Side-Chain Substitutions in an Antibody Fv Directed at a Marinomonas DUF1330 Protein

The starting design is an antibody Fv whose heavy chain (HC) and light chain (LC) straddle a helix of the target, a DUF1330 domain-containing protein from an unclassified Marinomonas. All structures and binding effects described here are computed rather than measured.

Target sequence: MEIPLPVFLLIEAVPDPEQTEALNRYLAKVPTVFQTYGAVTVASYDIASQLRSAKMNNSAQVQGEPVSRGIAVISFPDRESILALFNAPAYQALVPDRDLAFKQVAFYIGSEPL

Starting design: VH: EVKLEESGGGLVQPGGSMKLSCAASGFKFGIASMDWVRQSPEKGLEWVAEINPKYANYAIHYAESVKGRFTVSRDDSKSSVYLQMNSLRAEDTGIYYCSGQHLKYWGQGTLVTVSA VL: QVVLTQSPGIMSASPGEKVTITCSASSSVDAMYWFQQKPGTSPKLWIYSTSHLASGVPARFRGSGSGTSYSLTISRMEAEDAATYYCQQFGVDSTTFGGGTKLEIK

The two are predicted to dock like this:
Amino acid sequence: MEIPLPVFLLIEAVPDPEQTEALNRYLAKVPTVFQTYGAVTVASYDIASQLRSAKMNNSAQVQGEPVSRGIAVISFPDRESILALFNAPAYQALVPDRDLAFKQVAFYIGSEPL
Amino acid sequence: EVKLEESGGGLVQPGGSMKLSCAASGFKFGIASMDWVRQSPEKGLEWVAEINPKYANYAIHYAESVKGRFTVSRDDSKSSVYLQMNSLRAEDTGIYYCSGQHLKYWGQGTLVTVSA
Amino acid sequence: QVVLTQSPGIMSASPGEKVTITCSASSSVDAMYWFQQKPGTSPKLWIYSTSHLASGVPARFRGSGSGTSYSLTISRMEAEDAATYYCQQFGVDSTTFGGGTKLEIK
């Protein structure tokens, strides 16, 4: 009777500031669609600057570069739940608004190290 | 330990107004959705409202039965959620629960009685 | 709005009996949640996303189903399982609960 370890979805997203209506439509619905599949947001970060390794080879002091993006960590009960979410008709119906709302979006599936 | 503590319930006449409060602790309130759920002997559990956190632009949803009469709000700096109830009706009578993180956490509830 | 209809409304079971509580949805839903409530206490999340047991829930509980038909099963009834059980679904614009099933011990 072992309790399964959770799996995590990491989301990195760059909103398009010209598409606030699409963003609002997406954000109004996406939390409910995620929670249907057992999603729990663990962390959410607004990212204002980036340190790039290629820039660290300069003689100048290390400096951050401005960015505007979000990073979220979301737990799910298992990997199958994440895949079921992204294959669900309810989520697929949101994809047009997601693709308008964000210049970039990346999804990563991870687990806690052993 | 997670705690949700509702307050502000009591007796109110039909057509009156009342504001409920819920103070939360023991979890990351600023990234959690918060809900109000009510319970009566006649209808059992009935979802009332949801307010999402900042990363979801504080998106709000209401049950059709309360839309236009109830307003949910949150104050992340106080880890608190509120329910402003206007134009109250007898069928709004029940125990009102504050619930967090998509109905995972529940308070003890506060009784609202709408009676002439 | 999705209407959830639970069956039966009230039932009794002897210790050791298998118990099945059903929840029927008026239209297809992607998952079902279940809550346990005992008198004088708040509801507790019991089963989430159809088949996953909440923390501390005994392994004798099982959730299953898809589409419009979902169930909660107890493989062997114990006295502590006497409670009211509610099914619940998350809709895009609203959340709904079933009417509840009161489970009593014989």

Numbering is sequential along each chain, and residues without an HC or LC label belong to the target. The HC loops lie along the helix from N24 to Q35 and reach the neighboring strand at V40 to S44. The LC covers the end of the helix, around T36 and Y37, and a loop at P77. Each variant is made from the incumbent, the best design so far, and compared with it.

The first variant changes N to K at HC position 52, in CDR-H2, where the asparagine rests against P31. Checked in silico, it looks like a large downgrade. No reliable binding pose emerges, perhaps because a long, charged side chain is a poor partner for the nonpolar proline ring.

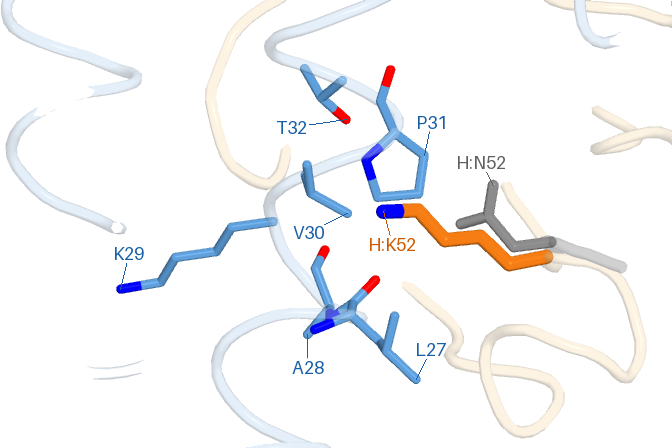
N to K at HC position 52 near P31, with the variant laid onto the earlier design's pose, the old side chain gray, the new one orange and target residues blue. Throughout, dashed lines are the polar contacts of just the one model drawn; the description keeps to bonds found in a majority of the models.

In CDR-H1, HC K28 hydrogen-bonds to the backbone of V42. With K to M at this position, predicted binding is judged far worse than the incumbent's. The complex cannot be modelled with confidence. Methionine has a similar reach but cannot donate that bond, which may explain the loss.

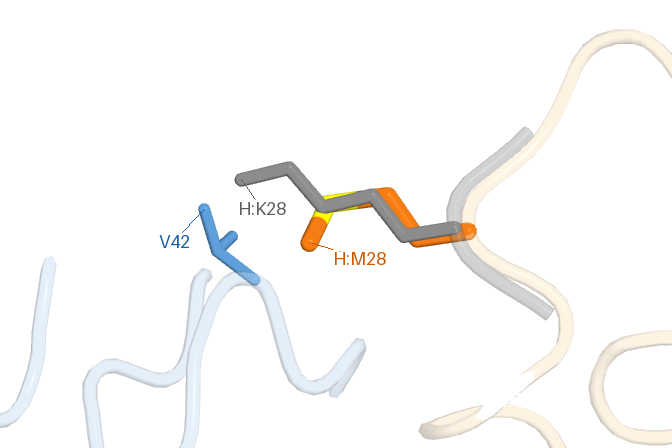
K to M at HC position 28, beside V42.

The next substitution is H to S at LC position 52, in CDR-L2, where the histidine lies against P77. It is predicted to make the binder much less sticky toward the target. The Fv finds no dependable placement, and serine is probably too small to replace a contact between two rings.

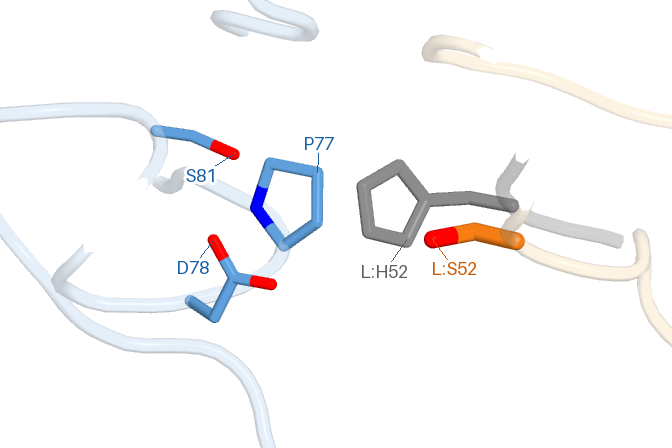
H to S at LC position 52, with P77, D78 and S81.

HC Y55, in CDR-H2, hydrogen-bonds to T41 and presses against both T41 and S44. With Y to R at this position, the binder's hold is expected to loosen sharply. The pose becomes uncertain. Arginine can donate hydrogen bonds, but its flexible, charged side chain presumably cannot reproduce the fit of a phenol on this strand.

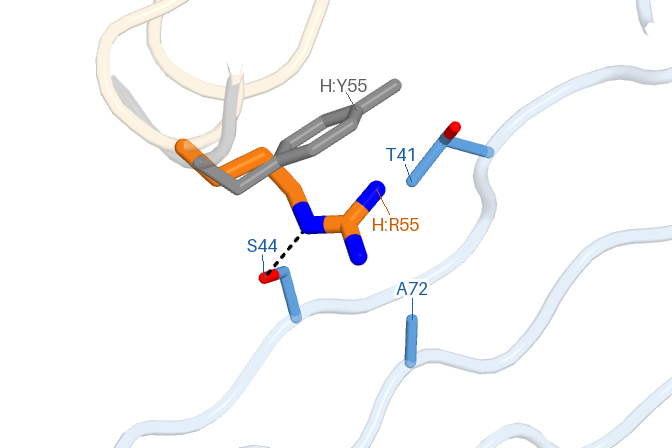
Y to R at HC position 55, with T41, S44 and A72.

In CDR-L3, LC F90 leans on Q35. Changing F to H at this position is predicted to be highly detrimental to binding. No convincing complex forms in the model. Histidine keeps a ring while adding polarity, but the single original contact does not explain so large an effect.

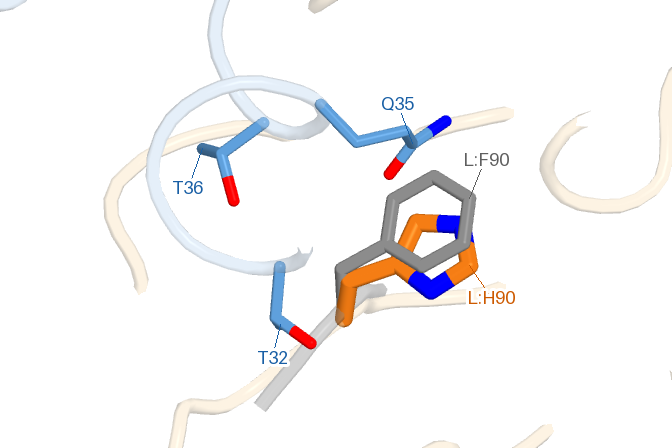
F to H at LC position 90, with T32, Q35 and T36.

Another variant puts Y to L at HC position 55, replacing the tyrosine that bonds to T41 and covers S44. By computation, this looks like a major step down, and no trustworthy pose is found. Leucine offers nonpolar bulk without the flat ring or the hydroxyl, so bulk alone appears insufficient.

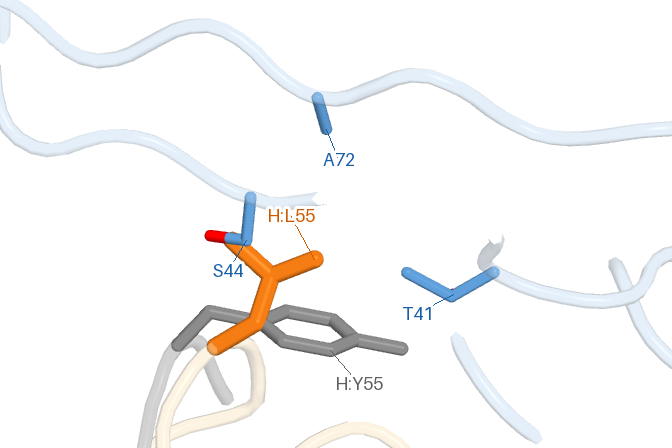
Y to L at HC position 55, near T41, S44 and A72.

The substitution N to F at HC position 52 replaces the asparagine that touches P31. Set against the incumbent, its predicted binding is judged better. The phenylalanine keeps the P31 contact and also reaches A28. These two residues make a small nonpolar patch on the helix, which plausibly suits an aromatic ring better than an amide or a charge. This variant becomes the incumbent.

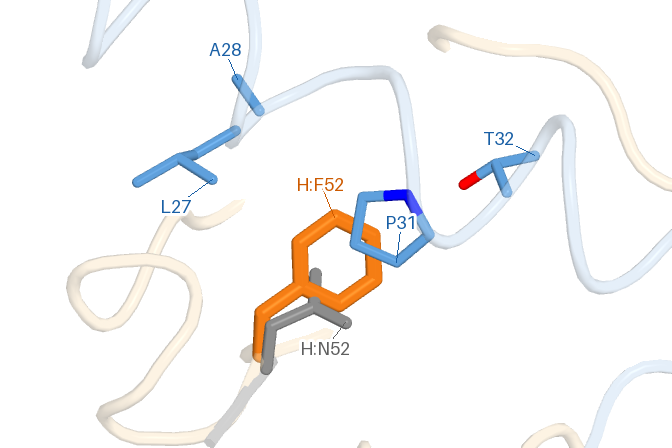
N to F at HC position 52, with L27, A28, P31 and T32.

On this background, F to E at LC position 90 replaces the ring lying against Q35. The model renders the binder less sticky toward the target. The glutamate touches T32, with a backbone hydrogen bond linking it to T36, while Q35 gains a hydrogen bond from HC S33 and contact with HC F52. However, HC F52 and HC A59 both leave A28, and HC H102 leaves P31. The rearrangement seems to cost more in nonpolar packing than it returns.

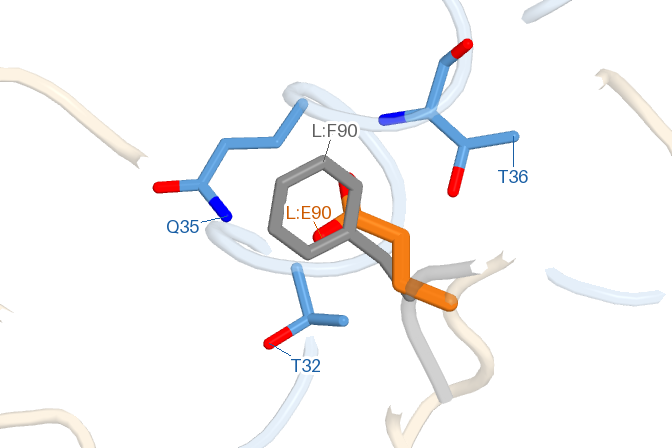
F to E at LC position 90, near T32, Q35 and T36.

In CDR-H3, HC H102 sits against P31 and Q35 in the incumbent. With H to F at this position, the binder's hold is predicted to tighten. The new ring keeps both contacts and adds T32, although HC Q101 loses V40 and LC Y48 loses P77. Fuller, more hydrophobic coverage of the helix apparently outweighs those losses. The substitution is carried forward alongside HC F52.

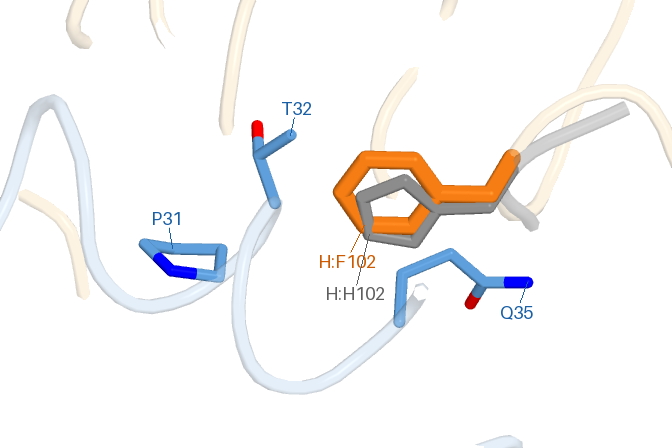
H to F at HC position 102, with P31, T32 and Q35.

LC Y33, in CDR-L1, hydrogen-bonds to both the backbone and the side chain of Q35. The substitution Y to H here is predicted to be roughly neutral for binding. The shorter histidine makes no persistent contact with the target, which suggests that these bonds contribute little net energy. The incumbent is retained.

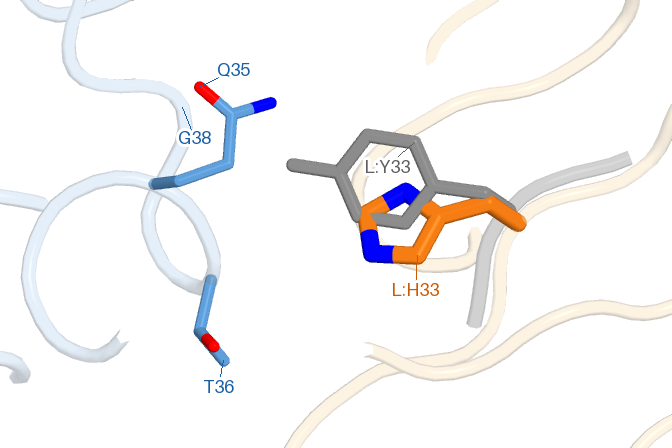
Y to H at LC position 33, with Q35, T36 and G38.

The substitution Y to F at HC position 55 removes only the hydroxyl from the residue that bonds to T41 and lies on T41 and S44. In silico, it looks like a severe downgrade. The phenylalanine has no lasting target contact, HC N57 comes away from L27, and HC H61 loses its hydrogen bond to the A28 backbone. Together with the arginine and leucine results, this suggests that a hydroxyl held in place by a rigid ring anchors CDR-H2.

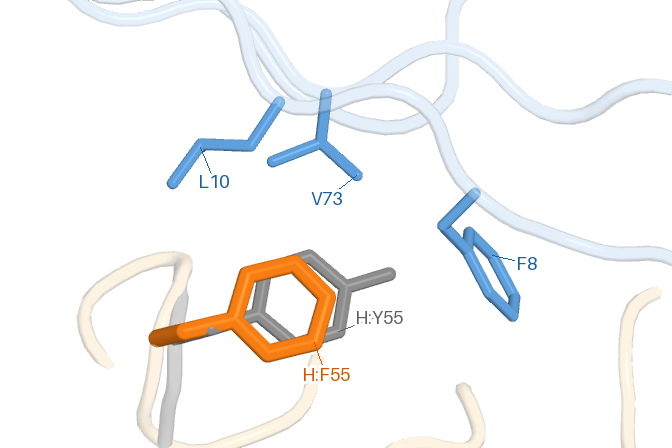
Y to F at HC position 55, with the old binder laid onto the new pose and F8, L10 and V73 drawn.

HC F52 covers A28 and P31. With F to P at this position, the variant's computed binding is judged far worse, and its placement on the target is unresolved. Proline is nonpolar, but it lacks the reach of phenylalanine and restricts the backbone, so it may both uncover the patch and distort the loop.

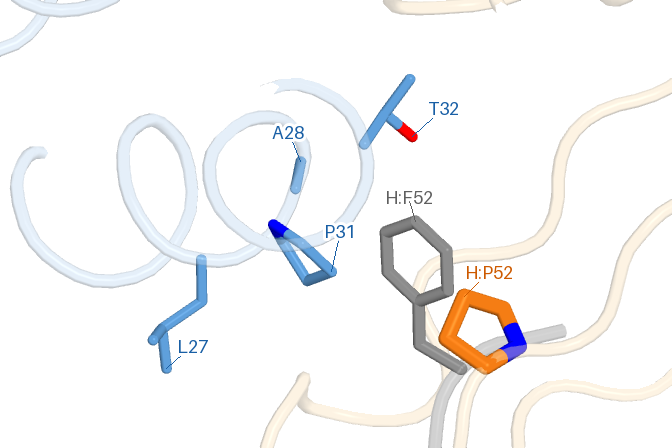
F to P at HC position 52, near L27, A28, P31 and T32.

Further along CDR-H2, HC A59 meets A28. Changing A to D here is predicted to leave the binder far less sticky toward the target. The aspartate still touches A28, but HC A56 and HC N57 lose L27, and HC H61 loses its bond to the A28 backbone. New contacts from LC Y48 to G38 and from LC S49 to Y37 do not compensate. A carboxylate against this nonpolar surface probably displaces the loop.

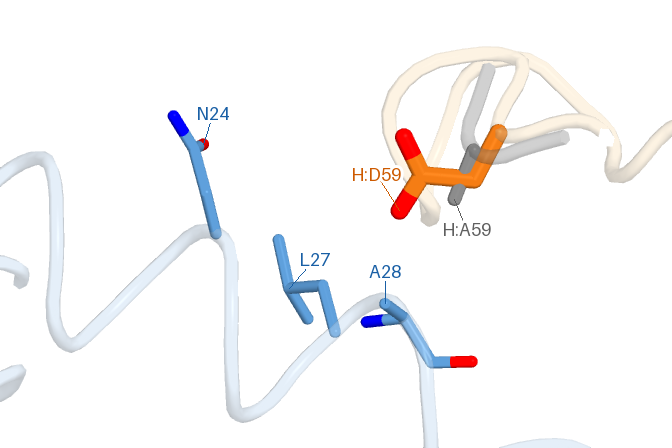
A to D at HC position 59, with N24, L27 and A28.

LC S49, in CDR-L2, hydrogen-bonds to the backbone of T36. With S to A at this position, the binder's grip is expected to stay about the same. Alanine only grazes T36, Y37 and G38. The lost bond may be worth little more than a bond to water, and the incumbent stands.

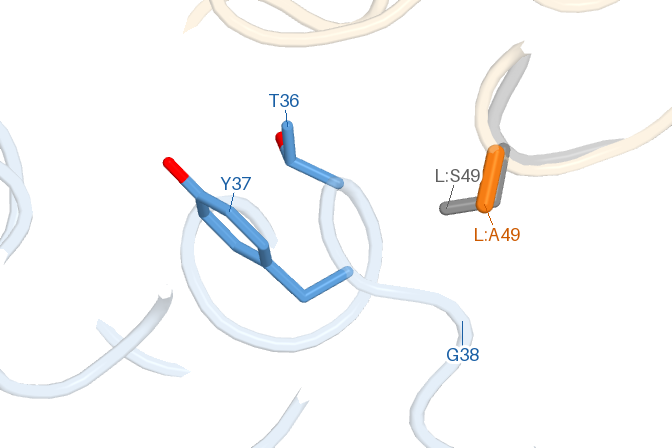
S to A at LC position 49, with T36, Y37 and G38.

The substitution F to S at LC position 90 removes the ring that contacts Q35. Applied to the incumbent, it is predicted to be about neutral. Serine brushes T32 and T36, LC S49 gains a hydrogen bond to the G38 backbone, and LC D30 loses Y37. The ring thus seems dispensable here. Histidine and glutamate may have introduced unfavorable interactions of their own, though they were tested on earlier backgrounds. The incumbent keeps its phenylalanine.

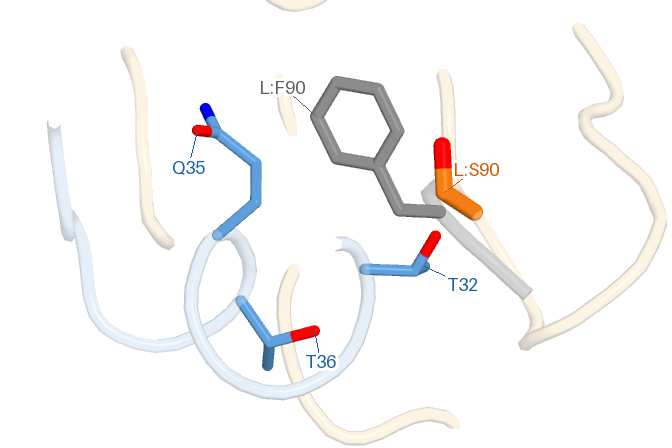
F to S at LC position 90, beside T32, Q35 and T36.

In CDR-L1, LC D30 nestles against T36 and Y37, and D to K at this position reverses its charge. Checked computationally, the variant looks like a downgrade. Lysine only skims those residues, LC A31 and LC S49 lose their contacts with T36, and LC H52 leaves P77. A salt bridge appears between HC K54 and D46, but it seems not to offset the loosening of the LC.

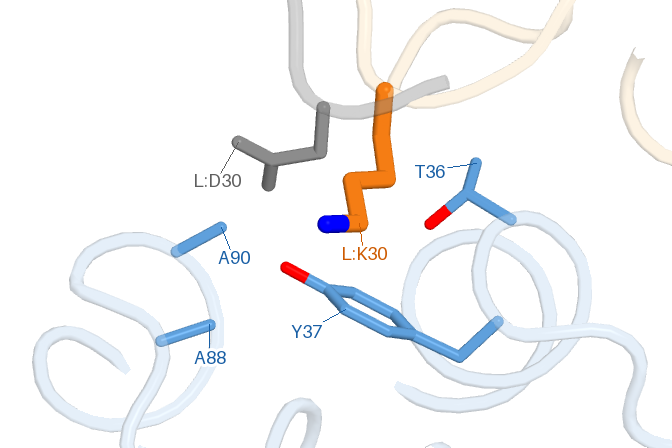
D to K at LC position 30, with T36, Y37, A88 and A90.

The best design overall carries N to F at HC position 52 and H to F at HC position 102. Its interface is modelled with confidence, and its predicted binding is far better than that of the starting design.

Final design: VH: EVKLEESGGGLVQPGGSMKLSCAASGFKFGIASMDWVRQSPEKGLEWVAEIFPKYANYAIHYAESVKGRFTVSRDDSKSSVYLQMNSLRAEDTGIYYCSGQFLKYWGQGTLVTVSA VL: QVVLTQSPGIMSASPGEKVTITCSASSSVDAMYWFQQKPGTSPKLWIYSTSHLASGVPARFRGSGSGTSYSLTISRMEAEDAATYYCQQFGVDSTTFGGGTKLEIK

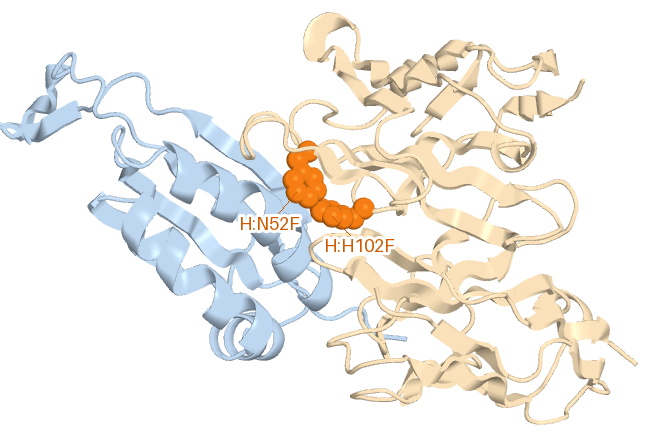
The whole final complex, with the target pale blue, the binder pale orange and the side chains that differ from the start as orange spheres.

For this target, the predictions favor phenylalanine at HC positions 52 and 102, covering the helix face formed by A28, P31, T32 and Q35. They also favor tyrosine at HC position 55, with its hydroxyl on T41, and a small, uncharged residue at HC position 59 against A28. Aspartate at LC position 30 is worth keeping, as are HC K28 and LC H52, although those two were tested only in the starting design. LC positions 33, 49 and 90 are more forgiving, accepting histidine, alanine and serine, respectively, when changed singly. The changes to avoid are charged residues facing A28 and P31, proline at HC position 52, histidine or glutamate at LC position 90, lysine at LC position 30, and loss of the tyrosine at HC position 55.